Engineer: The target is a bacterial SnoaL-like domain-containing protein: MAGTNIELIRSLYDAFARRDEEFIAAALDPEVEFHQTEQLPWGGHYKGFPEGVHAFFTKLRSHVDSRPEVERCWEAGDAVVVVGRTRGQVRASGKPFDVPIVVIWKIRNGKIISFEPFIDTPAMLEALAA

The starting antibody Fv, numbered sequentially along each of its heavy (HC) and light (LC) chains, is: VH: EVQLVQSGAEVKKPGASVKVSCKASGYNFIFLKEYWVRQAPGQGLEWIGEIGVFFAWLNFNEKFKSRATLTVDTSTSTAYLELSSLRSEDTAVYYCARNRRFDYWGQGTLVTVSS VL: DIQMTQSPSSLSASVGDRVTITCKASQNIGEKVAWFQQKPGKAPKGLIYSSNILHSGVPSRFSGSGSGTDFTLTISSLQPEDFATYYCQQINEFPRTFGQGTKVEIK

This is the structural model for those sequences.
Amino acid sequence: MAGTNIELIRSLYDAFARRDEEFIAAALDPEVEFHQTEQLPWGGHYKGFPEGVHAFFTKLRSHVDSRPEVERCWEAGDAVVVVGRTRGQVRASGKPFDVPIVVIWKIRNGKIISFEPFIDTPAMLEALAA
Amino acid sequence: EVQLVQSGAEVKKPGASVKVSCKASGYNFIFLKEYWVRQAPGQGLEWIGEIGVFFAWLNFNEKFKSRATLTVDTSTSTAYLELSSLRSEDTAVYYCARNRRFDYWGQGTLVTVSS
Amino acid sequence: DIQMTQSPSSLSASVGDRVTITCKASQNIGEKVAWFQQKPGKAPKGLIYSSNILHSGVPSRFSGSGSGTDFTLTISSLQPEDFATYYCQQINEFPRTFGQGTKVEIK
Repeated sequence: MAGTNIELIRSLYDAFARRDEEFIAAALDPEVEFHQTEQLPWGGHYKGFPEGVHAFFTKLRSHVDSRPEVERCWEAGDAVVVVGRTRGQVRASGKPFDVPIVVIWKIRNGKIISFEPFIDTPAMLEALAA
Repeated sequence: EVQLVQSGAEVKKPGASVKVSCKASGYNFIFLKEYWVRQAPGQGLEWIGEIGVFFAWLNFNEKFKSRATLTVDTSTSTAYLELSSLRSEDTAVYYCARNRRFDYWGQGTLVTVSS
Repeated sequence: DIQMTQSPSSLSASVGDRVTITCKASQNIGEKVAWFQQKPGKAPKGLIYSSNILHSGVPSRFSGSGSGTDFTLTISSLQPEDFATYYCQQINEFPRTFGQGTKVEIK
């Protein structure tokens, strides 16, 4: 059903803003995979929920206090493509950042099976270095 | 029956760090949040902070934010509090707790900071 | 930070007495109060959450009431095992502050 996957992803971002852990957990497939460029300190391939997902966010939050923001999104087959921003502060320095990001979410049977962000890596690394 | 079992007592010098562990046993490691409380000798309870099990969201008492690290190892059902730059006023019993519908506490870990 | 002020700081009572402990929040926290019992050398034990809801396994002689800023823990008929220190905690916002405690002693 077109639009059902996009509605899930919009609700997911709202749930992240509210820190609605139960909603987010229910949206994730137990075998979900998170993929982030290894150029970032929280980069890698994280498998499964809760173990892989917890490991990803543990690393992320040890480096930054960030929140996602959606600017545009659309469906592309079983994927939802989100163009937006990741905003926050670097934990070590307290310096703010505001970095463009594209996220590909893949959904199967109403559950998220893949999270793959494509962050402006030079911009993010510049913020981390400062 | 859920039991939270904490690591043993520690004696530290000022400026050192301590890492206290808290393992859930006798029950599936199914809780949304793990939090930490301390109690100095003869004093009341002081909330340190909490960590979300699934998404690692952290909330700290600002007093501890710069010195405290909270982590969870989901594979071993173990939560950790690490407190750095210890001072004599950090001497206390440190408790882990789970803030679900069933309120569970560890037995406490005495940390003594003396020169 | 929200301050939680308990009264009295201590009290002496006999088995069978009705005991009332109060807790006042420095601002409106709705019903977001928990109550704990702690015996010497032991970890705290949850008694009540959301102002008036008993945790599983807590004896019915314990009850809680209040909303807004004023909260009460009541023990209808004090038992020997109830001699302990009692704490309130607000759970409305961070940090999750505790009251200073109320020690209930044998008369």

Analyst: Every structure and binding effect here is a computed prediction, not a measurement.

Engineer: Is HC F55->H with HC L58->E favourable or unfavourable for binding?

Analyst: Strongly unfavourable, by prediction. HC F55, in CDR-H2, lies against a largely hydrophobic patch including target I24, V53 and F57, while HC L58 only grazes the target. The design has no reliable pose, so a poor fit for polar histidine is only an inference.

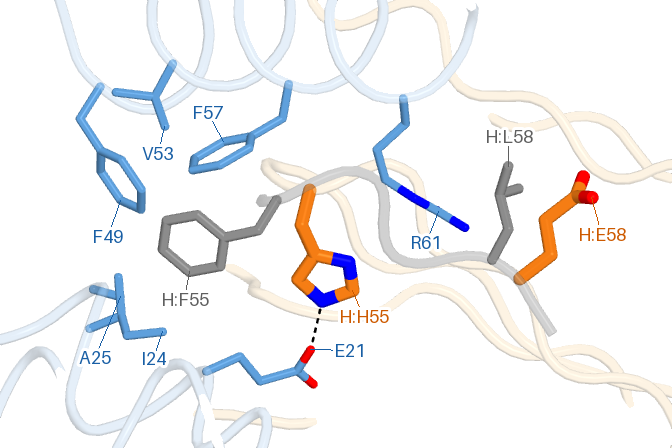
HC F55->H and L58->E, with old side chains gray, new ones orange and target residues, including I24, V53 and F57, blue. Only one of the repeated predictions is pictured each time, with dashes for its possible hydrogen bonds; only those that persist from model to model count as bonds in the text.

Engineer: Is the effect of HC F55->L with HC W57->M positive, negative or null?

Analyst: Negative, with a large predicted loss. HC W57 originally contacts target F16, R19, E21, I24 and R61. Shrinking both aromatics may remove too much packing, though no dependable pose emerges.

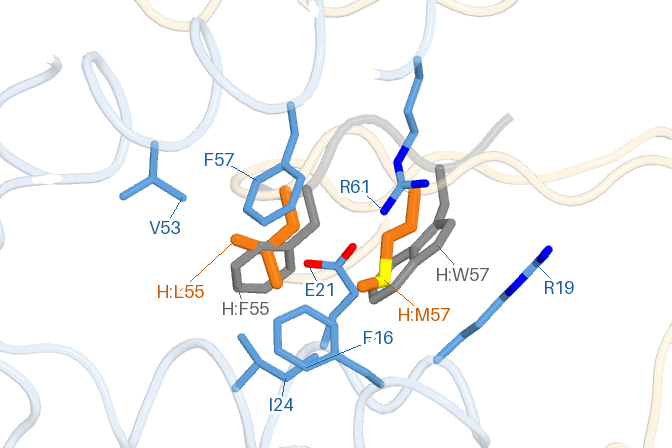
HC F55->L and W57->M near target F16, R19, I24 and F57.

Engineer: How does HC F55->L with LC I91->S and R96->W compare with the baseline?

Analyst: It probably underperforms. Leucine keeps target E21, I24 and F57 but loses A25, L28, F49 and V53, suggesting insufficient reach. Neither CDR-L3 position holds a steady contact before or after.

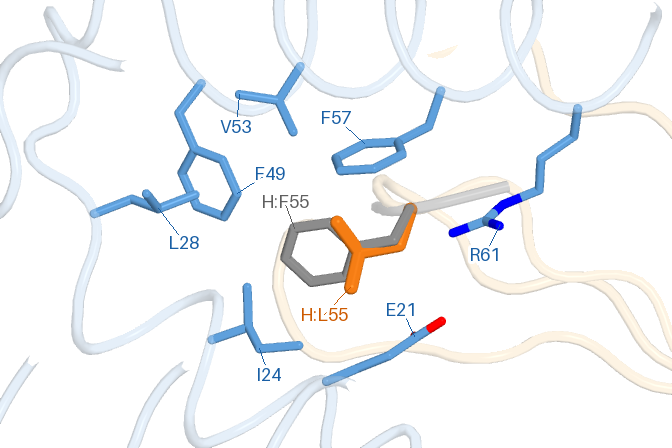
HC F55->L near target I24, L28, F49 and F57.

Engineer: How does binding shift, if at all, with HC R100->Y and LC K32->W?

Analyst: Predicted binding shifts sharply upward, making this the baseline. In CDR-L1, tryptophan rests against target R18, where lysine had no steady contact; an aromatic face plausibly suits arginine better than another positive charge. HC position 100, in CDR-H3, has no lasting contact either way. The pose also moves, bringing HC F31 onto target F49 and P50, and neither replacement can take sole credit.

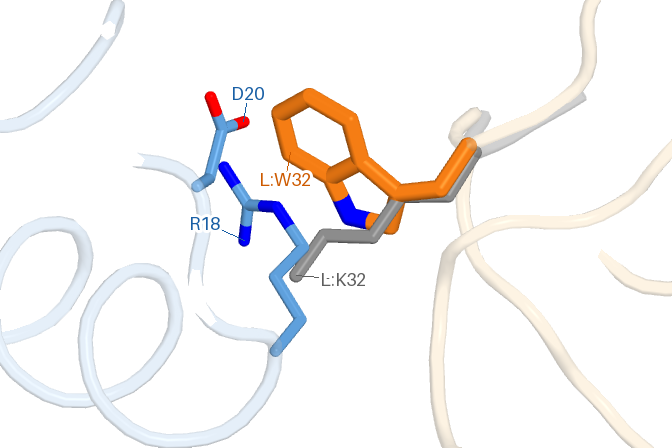
LC K32->W near target R18 and D20, with the old binder overlaid on the new pose.

Engineer: Should HC F29->Y and F54->L with LC N92->D be avoided?

Analyst: No, they boost predicted binding and carry forward. HC L54 keeps target F49, P50 and H54, trading V53 for E21, while HC F55 picks up target V53. HC position 29 still lacks steady contact, and LC position 92 still grazes target R18. Aspartate may complement that arginine, which no longer sits close to HC R101, but the contributions are inseparable.

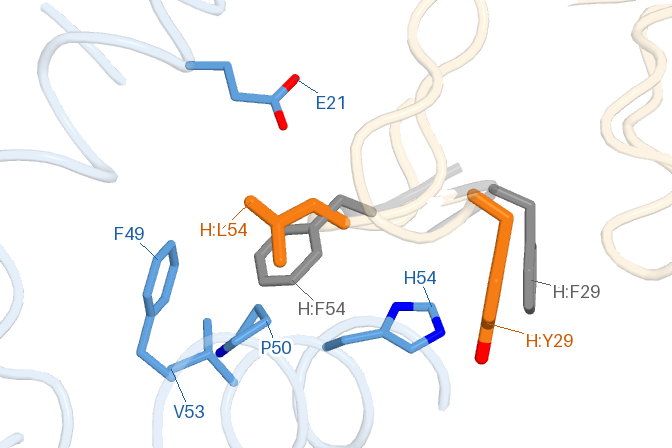
HC F54->L and F29->Y, shown with target F49, P50 and H54.

Engineer: On this baseline, is HC F55->L with HC W57->M favourable or unfavourable?

Analyst: Unfavourable, as modelled. HC L55 gains target R19 but loses E21, V53 and the backbone hydrogen bond to R61. HC M57 keeps target R19 while giving up F16, E21 and I24. Thinner packing probably explains the loss.

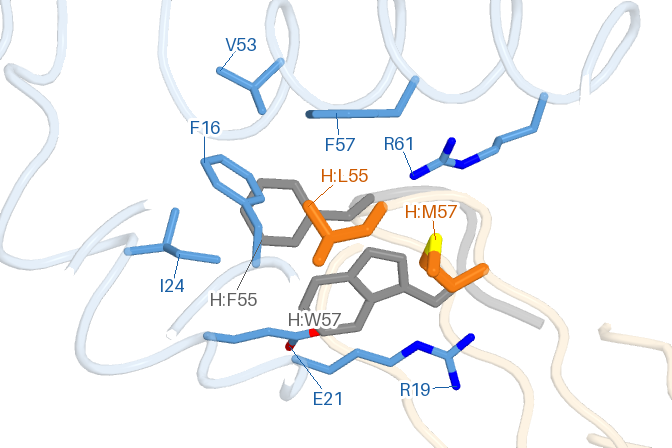
HC F55->L and W57->M near target R19, E21, V53 and R61.

Engineer: Is the effect of LC W32->L with LC D92->I positive, negative or null?

Analyst: Negative for predicted affinity. LC L32 still contacts target R18, and LC position 92 still brushes it. However, the aromatic face and negative charge are gone, and HC R101 comes near, plausibly leaving that target arginine in less suitable surroundings.

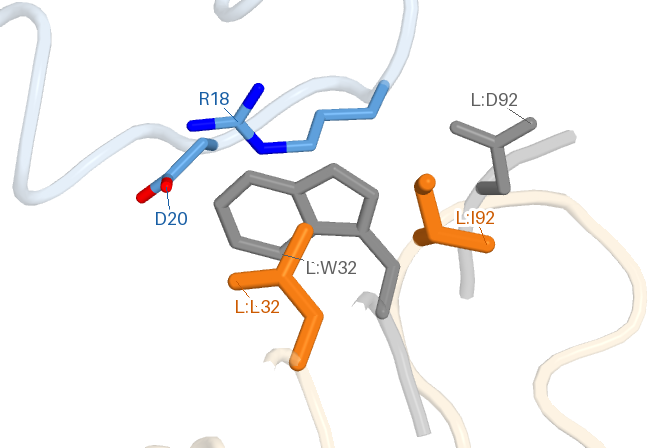
LC W32->L and D92->I near target R18 and D20.

Engineer: Evaluate HC W57->M with LC I91->S against the baseline.

Analyst: It probably matches the baseline, which stays. Methionine retains target F16, R19 and E21 while losing I24, and LC position 91 skims target R18 either way. Tryptophan's bulk appears dispensable here.

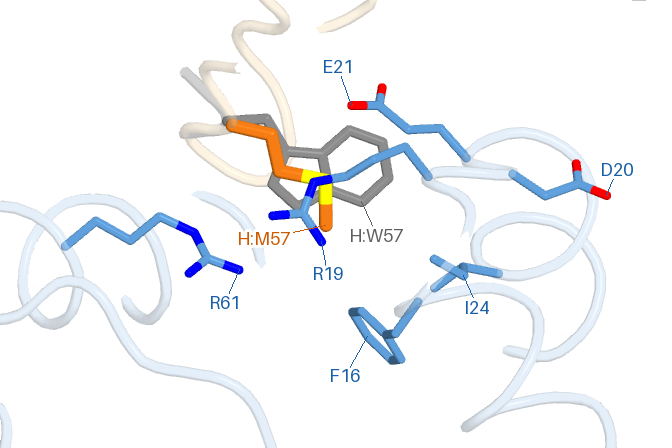
HC W57->M near target F16, R19, E21 and I24.

Engineer: Can you tell me how binding shifts with HC W57->M and LC F94->L?

Analyst: It shifts upward in the prediction, and this becomes the baseline. HC M57 keeps target R19 and E21, releasing F16 and I24. LC L94, in CDR-L3, contacts target R19 as phenylalanine did. HC F55 gains target A25 and L28, so the smaller side chains may together let its ring settle better.

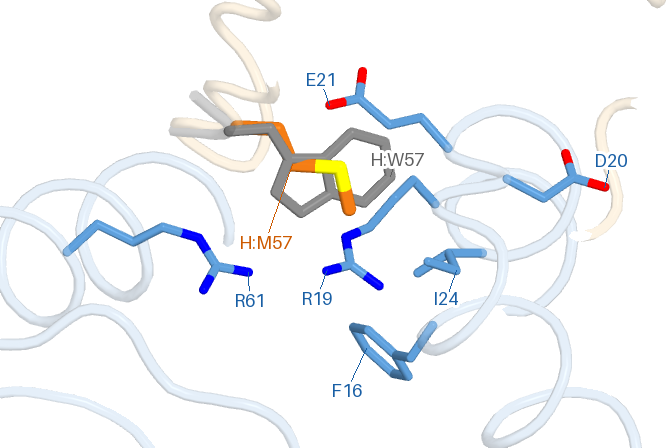
HC W57->M with target F16, R19, E21 and I24.

Engineer: Should HC F55->D with LC L94->R be avoided?

Analyst: Yes, expected binding drops steeply. No trustworthy pose results, but the old contacts suggest two problems: aspartate would face hydrophobic residues and acidic E21 on the target, and arginine would meet the like charge of target R19.

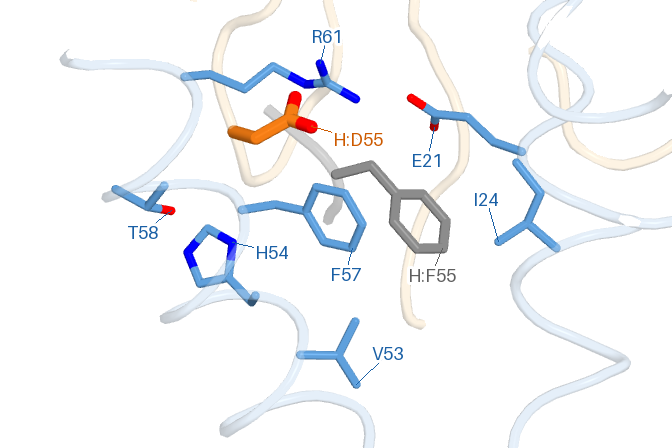
HC F55->D overlaid on the earlier pose, near target E21, I24 and F57.

Engineer: State whether HC F55->L with LC W32->R is favourable or unfavourable.

Analyst: Very unfavourable, by prediction. Leucine adds a backbone hydrogen bond to target E21 but loses A25, L28 and V53. LC R32 still touches target R18, now pairing two positive charges. Lost packing and repulsion may both contribute.

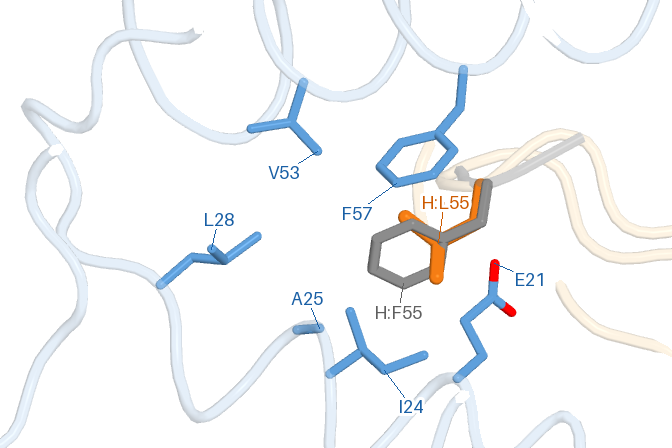
HC F55->L near target E21, A25, L28 and V53.

Engineer: Is the combined effect of HC L54->F, F55->Y and A56->Y positive, negative or null?

Analyst: Strongly negative, as computed. These CDR-H2 neighbours normally contact target P50, I24 and R61 respectively, among others. Enlarging them all may crowd the loop, but there is no reliable pose to confirm it.

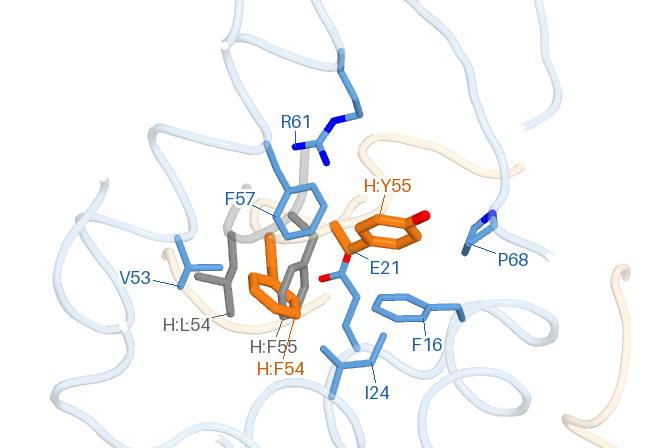
HC F55->Y and L54->F, shown with target I24, V53 and F57.

Engineer: How does HC G52->Q and F55->I with LC L94->I compare with the baseline?

Analyst: It probably underperforms by a wide margin. In the baseline, HC G52 grazes target E21, HC F55 covers the hydrophobic patch and LC L94 meets target R19. Glutamine may lack room, and branched isoleucines may fit poorly, though the new contacts are unresolved.

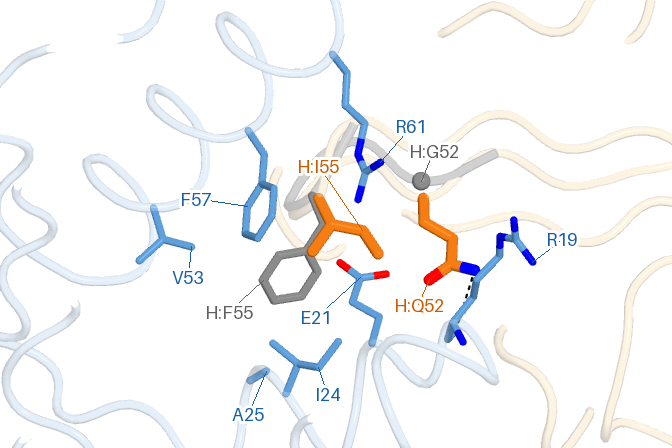
HC F55->I and G52->Q near target E21, I24 and F57.

Engineer: How does binding shift, if at all, with HC K33->G, F55->L and R101->P?

Analyst: Modelled binding shifts far downward. Glycine in CDR-H1 gives up lysine's packing against target E21. Proline in CDR-H3 loses the salt bridge to target D20 and contact with E22. Leucine gains target F16 but loses E21, A25, L28 and V53. The pose moves too, so the damage is probably shared.

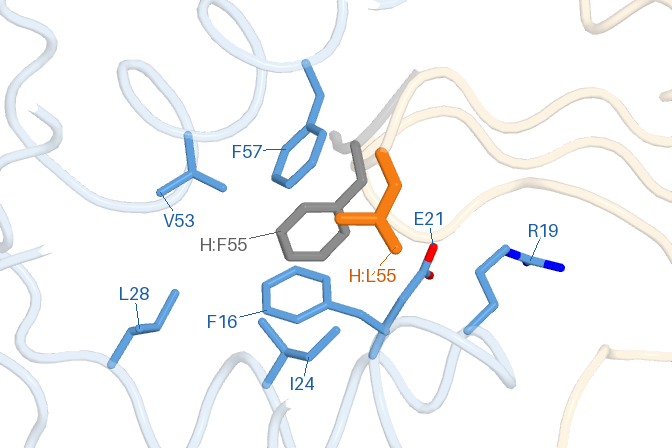
HC F55->L near target F16, I24 and F57.

Engineer: Should HC L54->K with HC R98->Y be avoided?

Analyst: Yes, predicted binding falls heavily. Lysine puts charge where leucine meets target F49 and P50, and tyrosine cannot keep the salt bridge from HC R98, in CDR-H3, to target E22. Without a credible pose, either explanation remains tentative.

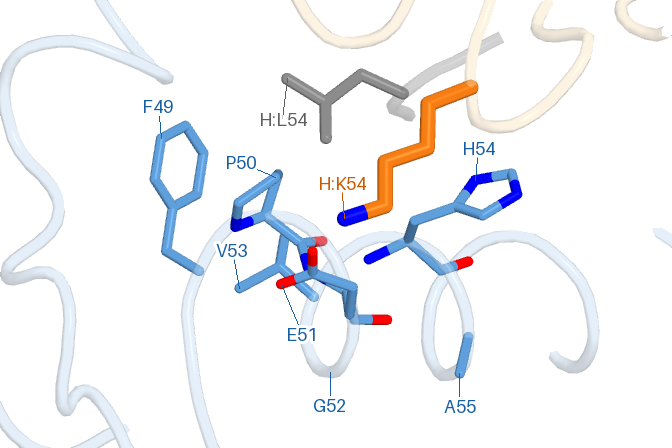
HC L54->K overlaid on the earlier pose, near target F49, P50 and H54.

Engineer: Is HC F55->L with HC R101->Y favourable or unfavourable?

Analyst: Neither; it looks neutral in the prediction, so the baseline stays. Leucine again loses target A25, L28 and V53. Tyrosine exchanges the salt bridge to target D20 for a hydrogen bond and packing, keeps target E22, and removes a like charge near target R18. LC W32 also gains target F23. These changes may offset leucine's cost.

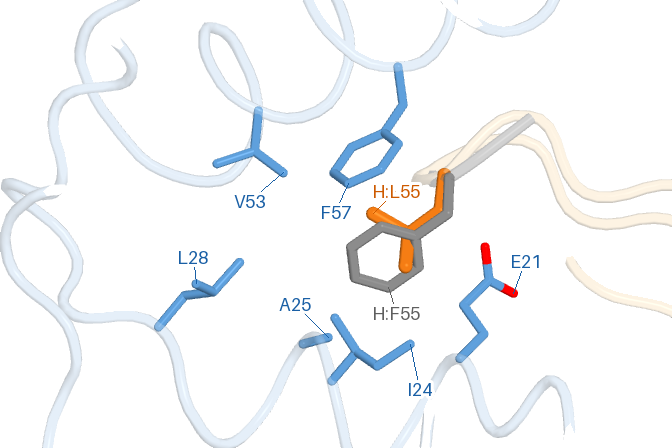
HC F55->L near target I24, A25, L28 and V53.

Engineer: Which design is best overall?

Analyst: The one carrying HC F29->Y, F54->L, W57->M and R100->Y with LC K32->W, N92->D and F94->L. It is predicted to bind far better than the start: VH: EVQLVQSGAEVKKPGASVKVSCKASGYNYIFLKEYWVRQAPGQGLEWIGEIGVLFAMLNFNEKFKSRATLTVDTSTSTAYLELSSLRSEDTAVYYCARNYRFDYWGQGTLVTVSS VL: DIQMTQSPSSLSASVGDRVTITCKASQNIGEWVAWFQQKPGKAPKGLIYSSNILHSGVPSRFSGSGSGTDFTLTISSLQPEDFATYYCQQIDELPRTFGQGTKVEIK

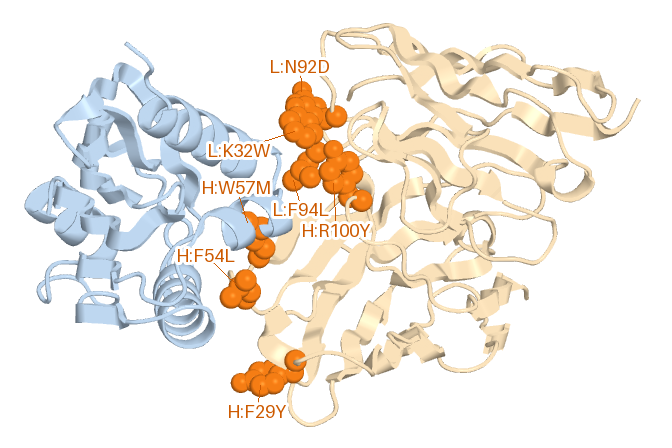
The final complex, with the target pale blue, the binder pale orange and side chains differing from the start as orange spheres.

Engineer: What does this target want from a binder?

Analyst: The predictions favour a hydrophobic CDR-H2, with phenylalanine at HC 55 against target I24, A25, L28, V53 and F57. Leucine suits HC 54 beside target F49 and P50, and methionine suffices at HC 57, particularly with leucine at LC 94, both meeting target R19. They also favour tryptophan at LC 32 against target R18, and partners for the target's acids: HC R98 for target E22, and a salt bridge or hydrogen bond from HC 101 for target D20.

Because replacements come in groups, these preferences are inferred. The predictions argue against charge at HC 54 or 55, extra bulk across CDR-H2, and new arginines facing target R18 or R19. No design that replaces HC F55 comes out ahead.